# Supplementary Note: Sequence Changes in a Helical Minibinder Against Phage Tail Completion Protein R

The target is the P2 phage tail completion protein R (GpR) from *Zymomonas mobilis*, possibly one domain of it. Proteins of this class take part in phage tail assembly. The site poses a mixed chemical problem: its β-strands show apolar side chains next to acidic and basic ones. A binder must therefore cover greasy surface without leaving charges unpaired or facing their own kind.

The structures described here are computed models. Whether each mutation strengthens or weakens binding was likewise judged by computational prediction, and no measurement has confirmed it.

Target sequence: MKKSDLLKNLLLQKFAYLQQSPEKLDLIVTGGTVRQIDDNNTNFVISYSVLIAIDDYSTHISLDDLFLLLNDFVHEQQHDLLHEKNNEPYQFEINQLDDDRALMMVRIDLSEIVLVTNDENGNRVAEHQLETSGVIQSETDYISKLIDITGDGGPFQGSINKWHFRA

Starting binder sequence: SREERYREIADEILDYFERNRPDLADLFRELLGRPVTTAMDLLKAMNLAKMLVRRAGEKPDPELQAILDEAYEAIQ

Here is the predicted structure of the unmutated complex.
């Protein structure tokens, strides 16, 4: 899924710990529905859940940095979740193993539009869509803007998103 | 049901520890805390199992790894 792939890439680029130890991150797409948009085309919406587990989280990743990343992602990619009752776009759980090690878990529900078009040869092509503010034209642009801020261990403890976007 | 399947796999993980790593079985049960009924619960169980084995400086053996792979497939 395109949005879940973007989220995984953002986590890996933001946190040096996960980049160096990718086995510490599980990101799993589970359970979903497909909704057709109208009767006159084959475009559809996929709704699905993303489950995230981060091993040995507590000494390597700032909570504030993680929540700021998730909040920025929701603001750009799932703005509809911010207008729901209670305004709770994701859920988290921390499980402490001992004084030094904890398991971080997040559940976030995503949806993405799939546009079905024909290529120049008449073949049907499914194009998964990201949400854009008009200044972000691609997944590469989105990742580049978030990477421009320092990752873990840079000048900012708790990495702050510096990019501007229009909702 | 998916809930029954998730519980069965979590029970396989606990049974594995009771048979092969009894030193970890009580701690695994305590950390898991409650019955496994959701995909999130099973993801918790599989990651706790990995973390407990890694605490001892080890990796999952082939038997545990097969159960963890089953959990991963069941969640998807």
């Amino acid at each position: 899924m395109k949005k879940s792939d973007l989220l995984k890439n953002l986590l890996l680029q933001k946190f040096a710990y996960l980049q160096q130890s990718p086995e510490k991150l599980d990101l799993i797409v589970t359970g979903g529905t497909v909704r057709q948009i109208d009767d006159n085309n084959t475009n559809f919406v996929i709704s699905y859940s993303v489950l995230i587990a981060i091993d040995d989280y507590s000494t390597h990743i700032s909570l504030d940095d993680l929540f700021l990343l998730l909040n920025d992602f929701v603001h750009e990619q799932q703005h509809d979740l911010l207008h729901e009752k209670n305004n709770e776009p994701y859920q988290f759980e921390i499980n402490q193993l001992d004084d030094d090690r904890a398991l971080m878990m997040v559940r976030i529900d995503l949806s993405e539009i799939v546009l079905v078009t024909n290529d120049e040869n008449g073949n049907r092509v499914a194009e998964h869509q990201l949400e854009t503010s008009g200044v972000i034209q691609s997944e590469t642009d989105y990742i580049s803007k978030l990477i421009d801020i320092t990752g873990d261990g840079g000048p900012f403890q708790g990495s702050i998103n510096k990019w501007h976007f229009r909702a | 049901s998916r809930e029954e399947r998730y519980r069965e796999i979590a029970d396989e993980i606990l049974d594995y520890f009771e048979r092969n790593r009894p030193d970890l079985a009580d701690l695994f049960r305590e950390l898991l805390g409650r019955p496994v009924t959701t995909a999130m619960d099973l993801l918790k169980a599989m990651n706790l199992a990995k973390m407990l084995v890694r605490r001892a400086g080890e990796k999952p053996d082939p038997e545990l790894q097969a159960i963890l792979d089953e959990a991963y497939e069941a969640i998807q």

The binder is a 76-residue helical minibinder, and most of its modelled contacts come from helix 3. There L43 packed on the target's L51, A53 and M105, while M40 lay on M105, V106 and R107. K44 formed a salt bridge with the target's E93, K50 paired with D26, and R54 paired with D55. From helix 4, Y72 and I75 reached the target's I28. Each step below was made on the current lead, which at first was this starting design.

## Step 1: K44A/M51K

Both mutations lie on helix 3. In the starting design, K44 formed a salt bridge with the target's E93, hydrogen bonded to N95 and packed on N95 and M105. M51 packed on the target's D55, D56, L97 and L103, and its backbone hydrogen bonded to R101.

The pair was strongly disfavored by the calculation, so the starting design remained the current lead. The modelling did not settle on a reliable placement for this variant, so its new contacts cannot be read. Alanine has no charge to pair with E93, which may have contributed, but the separate effects of the two mutations are unknown.

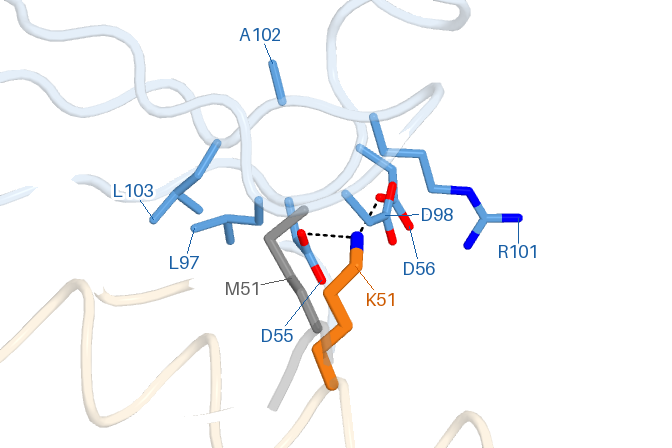
M51K in close-up, with the old side chain gray, the new one orange and the target's residues, including D55, D56, L97, R101 and L103, blue. Throughout, dashed lines are the polar contacts of just the one model drawn; only those that persist from model to model count as bonds in the text.

## Step 2: N47M

N47 sits mid-helix 3. It hydrogen bonded to the target's D26 and packed on L103. The mutation exchanged this short polar side chain for a longer apolar one.

Predicted affinity was lower with methionine, and the starting design was kept. In the model, M47 packed on the target's D26, A53 and L103 but no longer hydrogen bonded to D26. Elsewhere, the binder's R55 lost its packing on the target's R101. A plausible inference is that a long apolar side chain is a poor match for the charged D26.

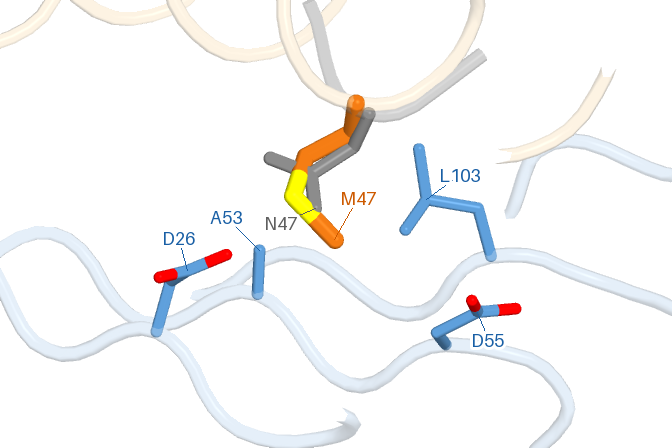
N47M in close-up, with the target's D26, A53, D55 and L103.

## Step 3: L43F/R55M

L43 packed on the target's L51, A53 and M105. R55, further along helix 3, packed on the target's R101, a residue of like charge. The mutations placed an aromatic ring at 43 and removed the positive charge at 55.

This combination was predicted to bind much more weakly, and it was not carried forward. Its placement on the target was too uncertain for the new contacts to be described. Removing a like charge near R101 might have been expected to help, so the earlier contacts do not explain the result, and neither mutation can be singled out.

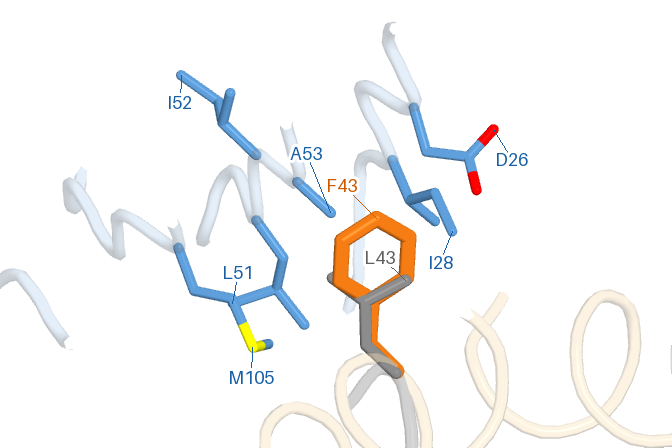
L43F laid onto the earlier design's pose, with the target's D26, I28, L51, I52, A53 and M105.

## Step 4: L43F/N47A

The same change at 43 was now paired with alanine at 47. As before, L43 packed on the target's L51, A53 and M105, while N47 hydrogen bonded to D26 and packed on L103.

The calculation favored this pair, which became the current lead. F43 packed on the target's D26, I28, L51, I52, A53 and M105, a wider patch than leucine had covered. A47 kept only the packing on L103. The binder's R54 gained a hydrogen bond to the backbone of the target's E23, and L27 reached L97. In exchange, M40 lost V106, K44 lost its packing on N95, and L48 lost L97. The larger aromatic surface at 43 is a likely contributor, though the pair does not separate it from the change at 47.

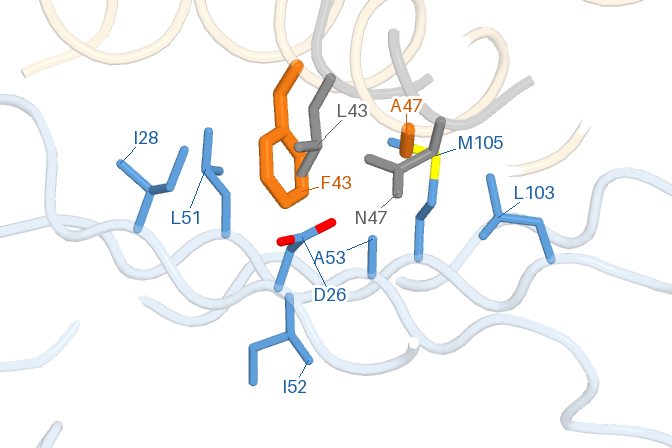
L43F and N47A in close-up, with the target's D26, I28, L51, I52, A53, L103 and M105.

## Step 5: M40W

M40 lies one helical turn before F43. In the current lead it packed on the target's L51 and M105.

Tryptophan was predicted to stabilize the complex, and M40W was carried forward. W40 kept L51 and M105 and added the target's V106 and R107. The binder's R55 again packed on the target's R101, with the two like charges close together, while R54 moved out of R101's vicinity. Because this was a single mutation, the predicted gain belongs to it. The probable reason is that the larger aromatic side chain covers more of the surface.

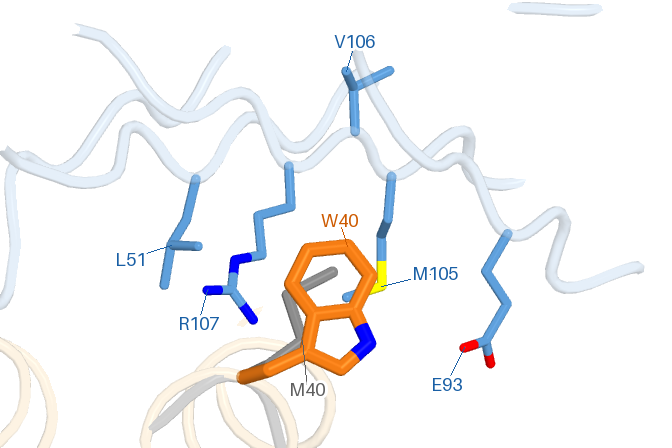
M40W in close-up, with the target's L51, E93, M105, V106 and R107.

## Step 6: F43Y/R55Q

F43 packed on the target's D26, I28, L51, I52, A53 and M105. R55 formed salt bridges with the target's D55 and D56 and packed on L97 and R101, its charge close to that of R101. The mutations added a hydroxyl group at 43 and replaced the charge at 55 with a neutral amide.

Weaker binding was predicted for the pair, so the current lead stayed in place. Y43 kept all of phenylalanine's packing and gained hydrogen bonds to D26 and to the backbone of D26, L51 and A53. Q55 still packed on L97 and R101 and hydrogen bonded to R101, but its salt bridges were gone. Losing that charge pairing with D55 and D56 may outweigh the added hydrogen bonds, though the two mutations were not tested apart.

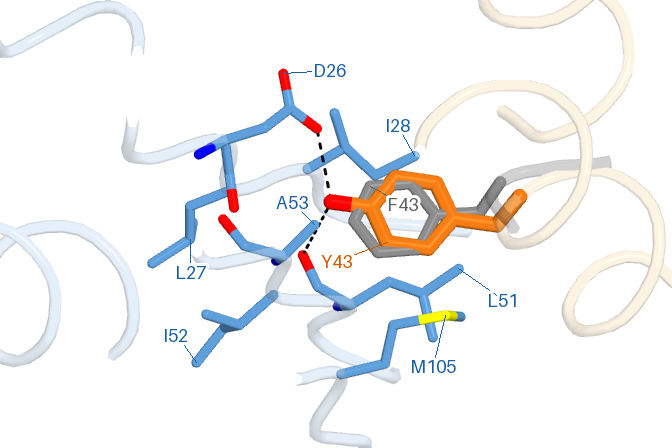
F43Y in close-up, with the target's D26, L27, I28, L51, I52, A53 and M105.

## Step 7: K44Y/I75T

K44 formed a salt bridge with the target's E93, packed on E93 and M105, and hydrogen bonded to N95. I75, near the end of helix 4, packed on the target's I28, and its backbone hydrogen bonded to T30.

The calculation disfavored the pair by a large margin, and neither mutation was kept. Y44 packed on the target's N95, L103 and M105 but made no contact with E93. T75 still packed on I28, without the backbone hydrogen bond to T30. Nearby, F43 lost M105, M46 lost I28 and L48 lost L103. Neutral tyrosine cannot replace lysine's charge pairing with E93, which probably accounts for part of the loss. The share due to I75T is unknown.

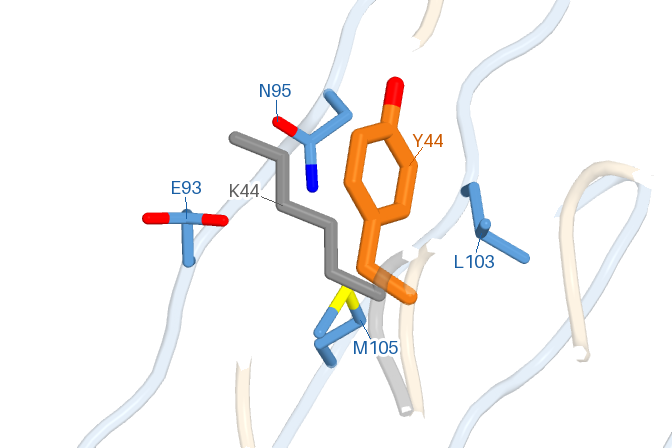
K44Y in close-up, with the target's E93, N95, L103 and M105.

## Step 8: W40H

W40 packed on the target's L51, M105, V106 and R107. Histidine keeps an aromatic ring but is smaller and more polar.

The mutation was predicted to destabilize the complex, and W40 was retained. H40 touched only L51 and M105, losing V106 and R107. The binder's Y72 gained a hydrogen bond to the target's D26, and R55 was no longer close to R101. The smaller ring's reduced apolar coverage is the likeliest reason.

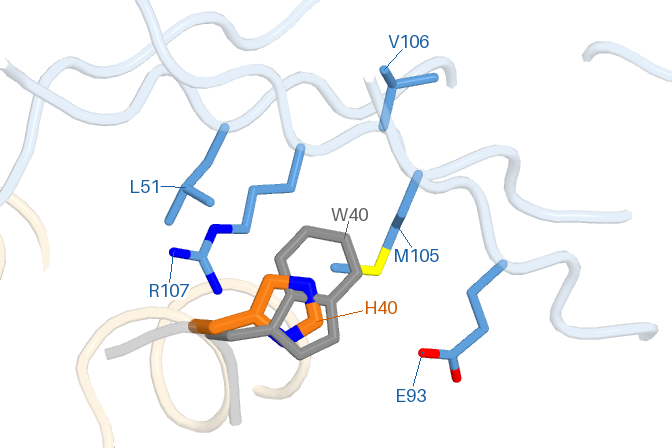
W40H in close-up, with the target's L51, E93, M105, V106 and R107.

## Step 9: A47E/Y72R

A47 packed on the target's L103, and Y72 on helix 4 packed on I28. The mutations introduced a negative charge at 47 and a positive one at 72.

Predicted affinity was higher, and the pair entered the current lead. E47 packed on the target's D26, A53 and L103, although its charge lay close to the like charge of D26. R72 formed a salt bridge with D26 and still packed on I28. The binder's W40 gained a hydrogen bond to the target's E93, and Q76 reached I28, while F43 lost D26. The opposite charges of R72 and D26 offer a reasonable explanation, but E47 was never tested without R72.

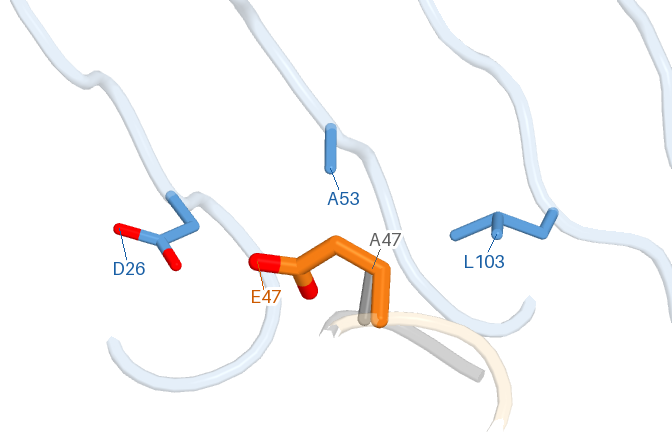
A47E in close-up, with the target's D26, A53 and L103.

## Step 10: K44R/R55L

K44 still packed on the target's E93 and M105, with a salt bridge to E93 and a hydrogen bond to N95. R55 packed on L97 and R101, close to R101's like charge. One mutation kept a positive charge; the other removed one.

Much weaker binding was predicted, and the current lead did not change. The binder also sat differently on the target. R44 formed salt bridges with D26 and D55 and packed on D55 and L103, while L55 packed on R107. Keeping a positive charge at 44 did not preserve the pairing with E93. With the whole pose altered, the result cannot be assigned to either side chain.

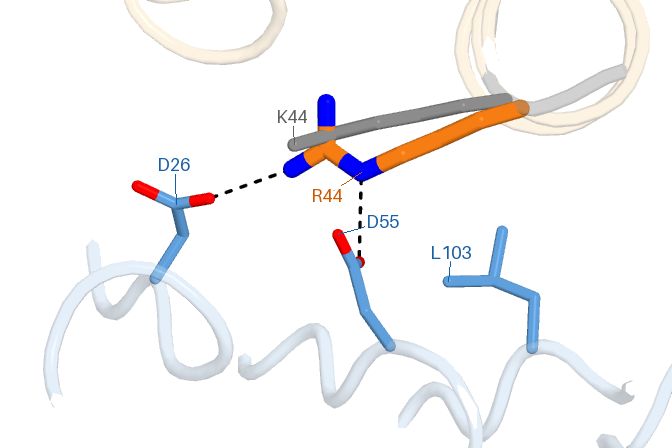
K44R in close-up, with the old binder laid onto the new pose and the target's D26, D55 and L103.

## Step 11: F43L/K50R

F43 packed on the target's I28, L51, I52, A53 and M105, while K50 formed a salt bridge with D26. The mutations returned leucine to 43 and exchanged one positive side chain for another at 50.

The calculation disfavored this pair, and the current lead was kept. L43 retained L51, A53 and M105 but lost I28 and I52. R50 preserved the salt bridge with D26. Among the other shifts, the binder's R54 lost its hydrogen bond to the backbone of the target's E23, while L31 gained L97. Leucine's smaller apolar surface is a probable cause, although K50R was not tested alone.

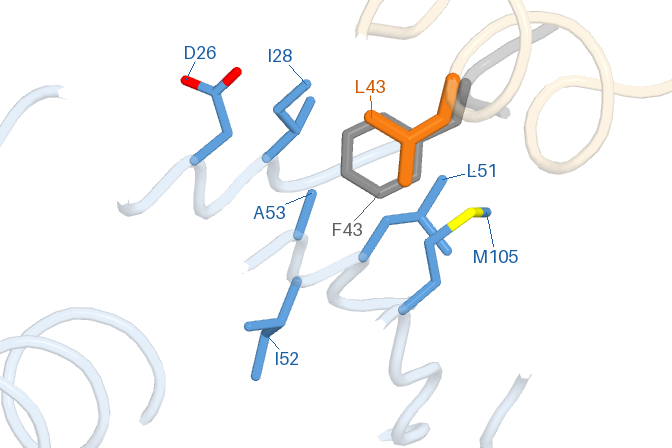
F43L in close-up, with the target's D26, I28, L51, I52, A53 and M105.

## Step 12: A39D

A39, near the start of helix 3, made only marginal contact with the target's T30 and L51. Aspartate brought a negative charge to this edge of the interface.

Predicted affinity was essentially unchanged, and the mutation was not carried forward. D39 hydrogen bonded to the target's T30 and formed a salt bridge with R107. The binder's L31 gained L97, while L48 lost N95. The new polar contacts may have been offset by the cost of removing water from charged groups.

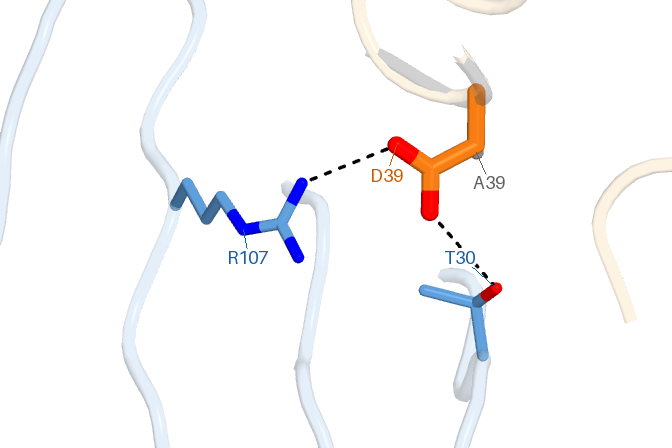
A39D in close-up, with the target's T30 and R107.

## Step 13: F43H/I75Q

F43 packed on the target's I28, L51, I52, A53 and M105. I75 packed on I28, and its backbone hydrogen bonded to T30. Both mutations replaced an apolar side chain with a polar one.

A large loss of affinity was predicted, so the current lead stood. H43 kept I28, L51, A53 and M105 but lost I52. Q75 kept both the packing on I28 and the backbone hydrogen bond to T30. The binder's R54 lost its hydrogen bond to the backbone of E23 and came close to the target's like-charged K24. Placing polar side chains against an apolar patch may explain the direction of the result, but the modest contact changes do not account for its size.

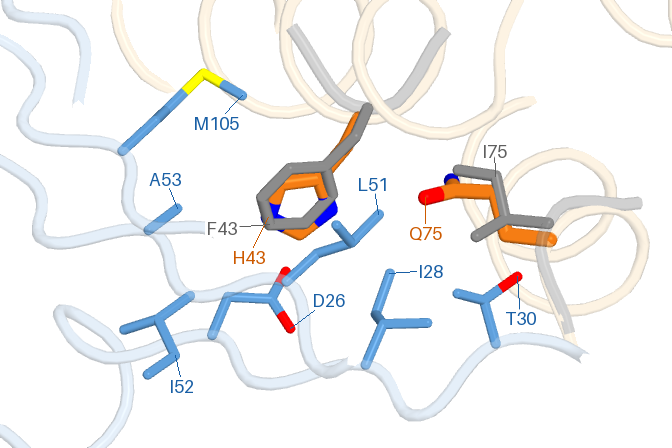
F43H and I75Q in close-up, with the target's D26, I28, T30, L51, I52, A53 and M105.

## Step 14: R54Y

R54 formed a salt bridge with the target's D55, packed on E23 and hydrogen bonded to E23's backbone. Tyrosine is large and can form hydrogen bonds, but it is neutral.

This single mutation was predicted to weaken binding greatly, and R54 was kept. No dependable placement emerged for the variant, so Y54's contacts cannot be described. The loss of a positive charge opposite D55 is the simplest inference.

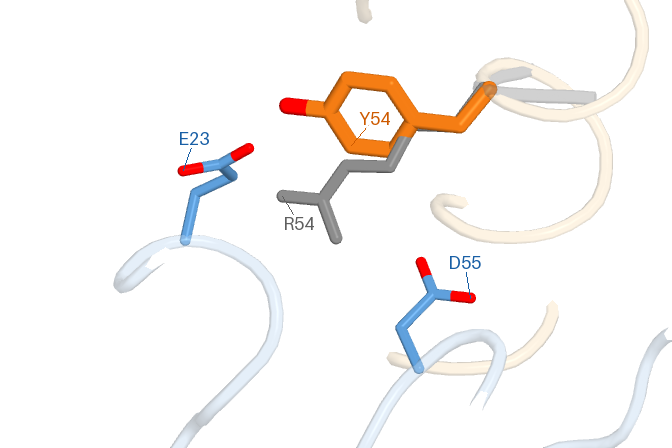
R54Y laid onto the earlier design's pose, with the target's E23 and D55.

## Step 15: K44N

K44 formed a salt bridge with the target's E93, packed on E93 and M105, and hydrogen bonded to N95. Asparagine is shorter and uncharged.

The model predicted weaker binding, and lysine was retained. N44 kept the hydrogen bond to N95 and the packing on M105 but lost E93. The binder's W40 packed on E93 instead. Since nothing else was mutated, the predicted loss belongs to K44N, probably through the missing charge pair.

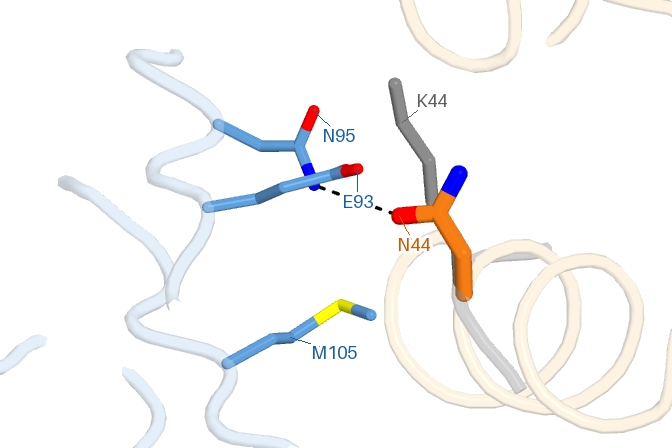
K44N in close-up, with the target's E93, N95 and M105.

## Overall best design and lessons

The best design overall was the lead established at step 9. It differs from the starting design by M40W, L43F, N47E and Y72R, and it was predicted to bind much more tightly.

Final binder sequence: SREERYREIADEILDYFERNRPDLADLFRELLGRPVTTAWDLFKAMELAKMLVRRAGEKPDPELQAILDEAREAIQ

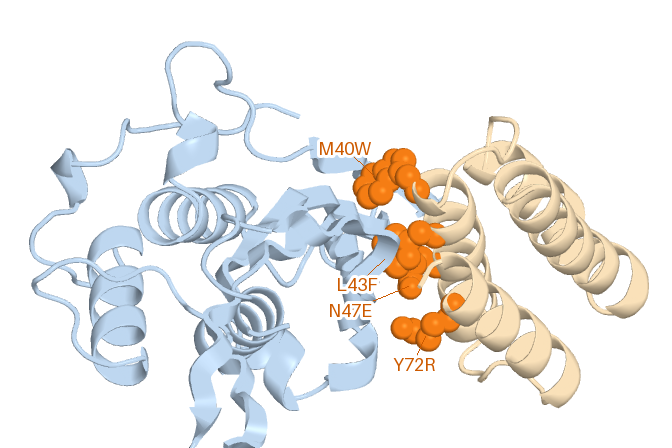
The whole final complex, with the target pale blue, the binder pale orange and the side chains that differ from the start shown as orange spheres.

The predictions favor a binder that sets broad apolar side chains against the target's strands and frames them with positive charges facing its acidic residues. Position 40 gives the clearest apolar lesson: tryptophan was favored over both methionine and histidine in single mutations. Position 43 also appears to want a large apolar ring over I28, L51, I52, A53 and M105. Leucine, tyrosine and histidine were all disfavored there, but always alongside a second mutation. Position 75 seems to suit an apolar side chain against I28, with the same reservation.

Among the charged positions, 44 calls for lysine facing E93. Asparagine alone was disfavored, as were alanine, tyrosine and arginine in pairs. Position 54 calls for arginine near D55 and E23, since tyrosine alone was strongly disfavored. Arginine at 55 is best kept: all three neutral replacements fared worse, though never alone. Arginine at 72 is a promising partner for D26, but its gain is shared with E47. At 47 itself, methionine was disfavored, while alanine and glutamate were accepted only within favored pairs.

What to avoid, on this evidence, is trading away a positive charge that faces E93 or D55, or shrinking or adding polarity to the apolar side chains at the center. Extra polar contacts at the edge are no guarantee of improvement, as A39D showed.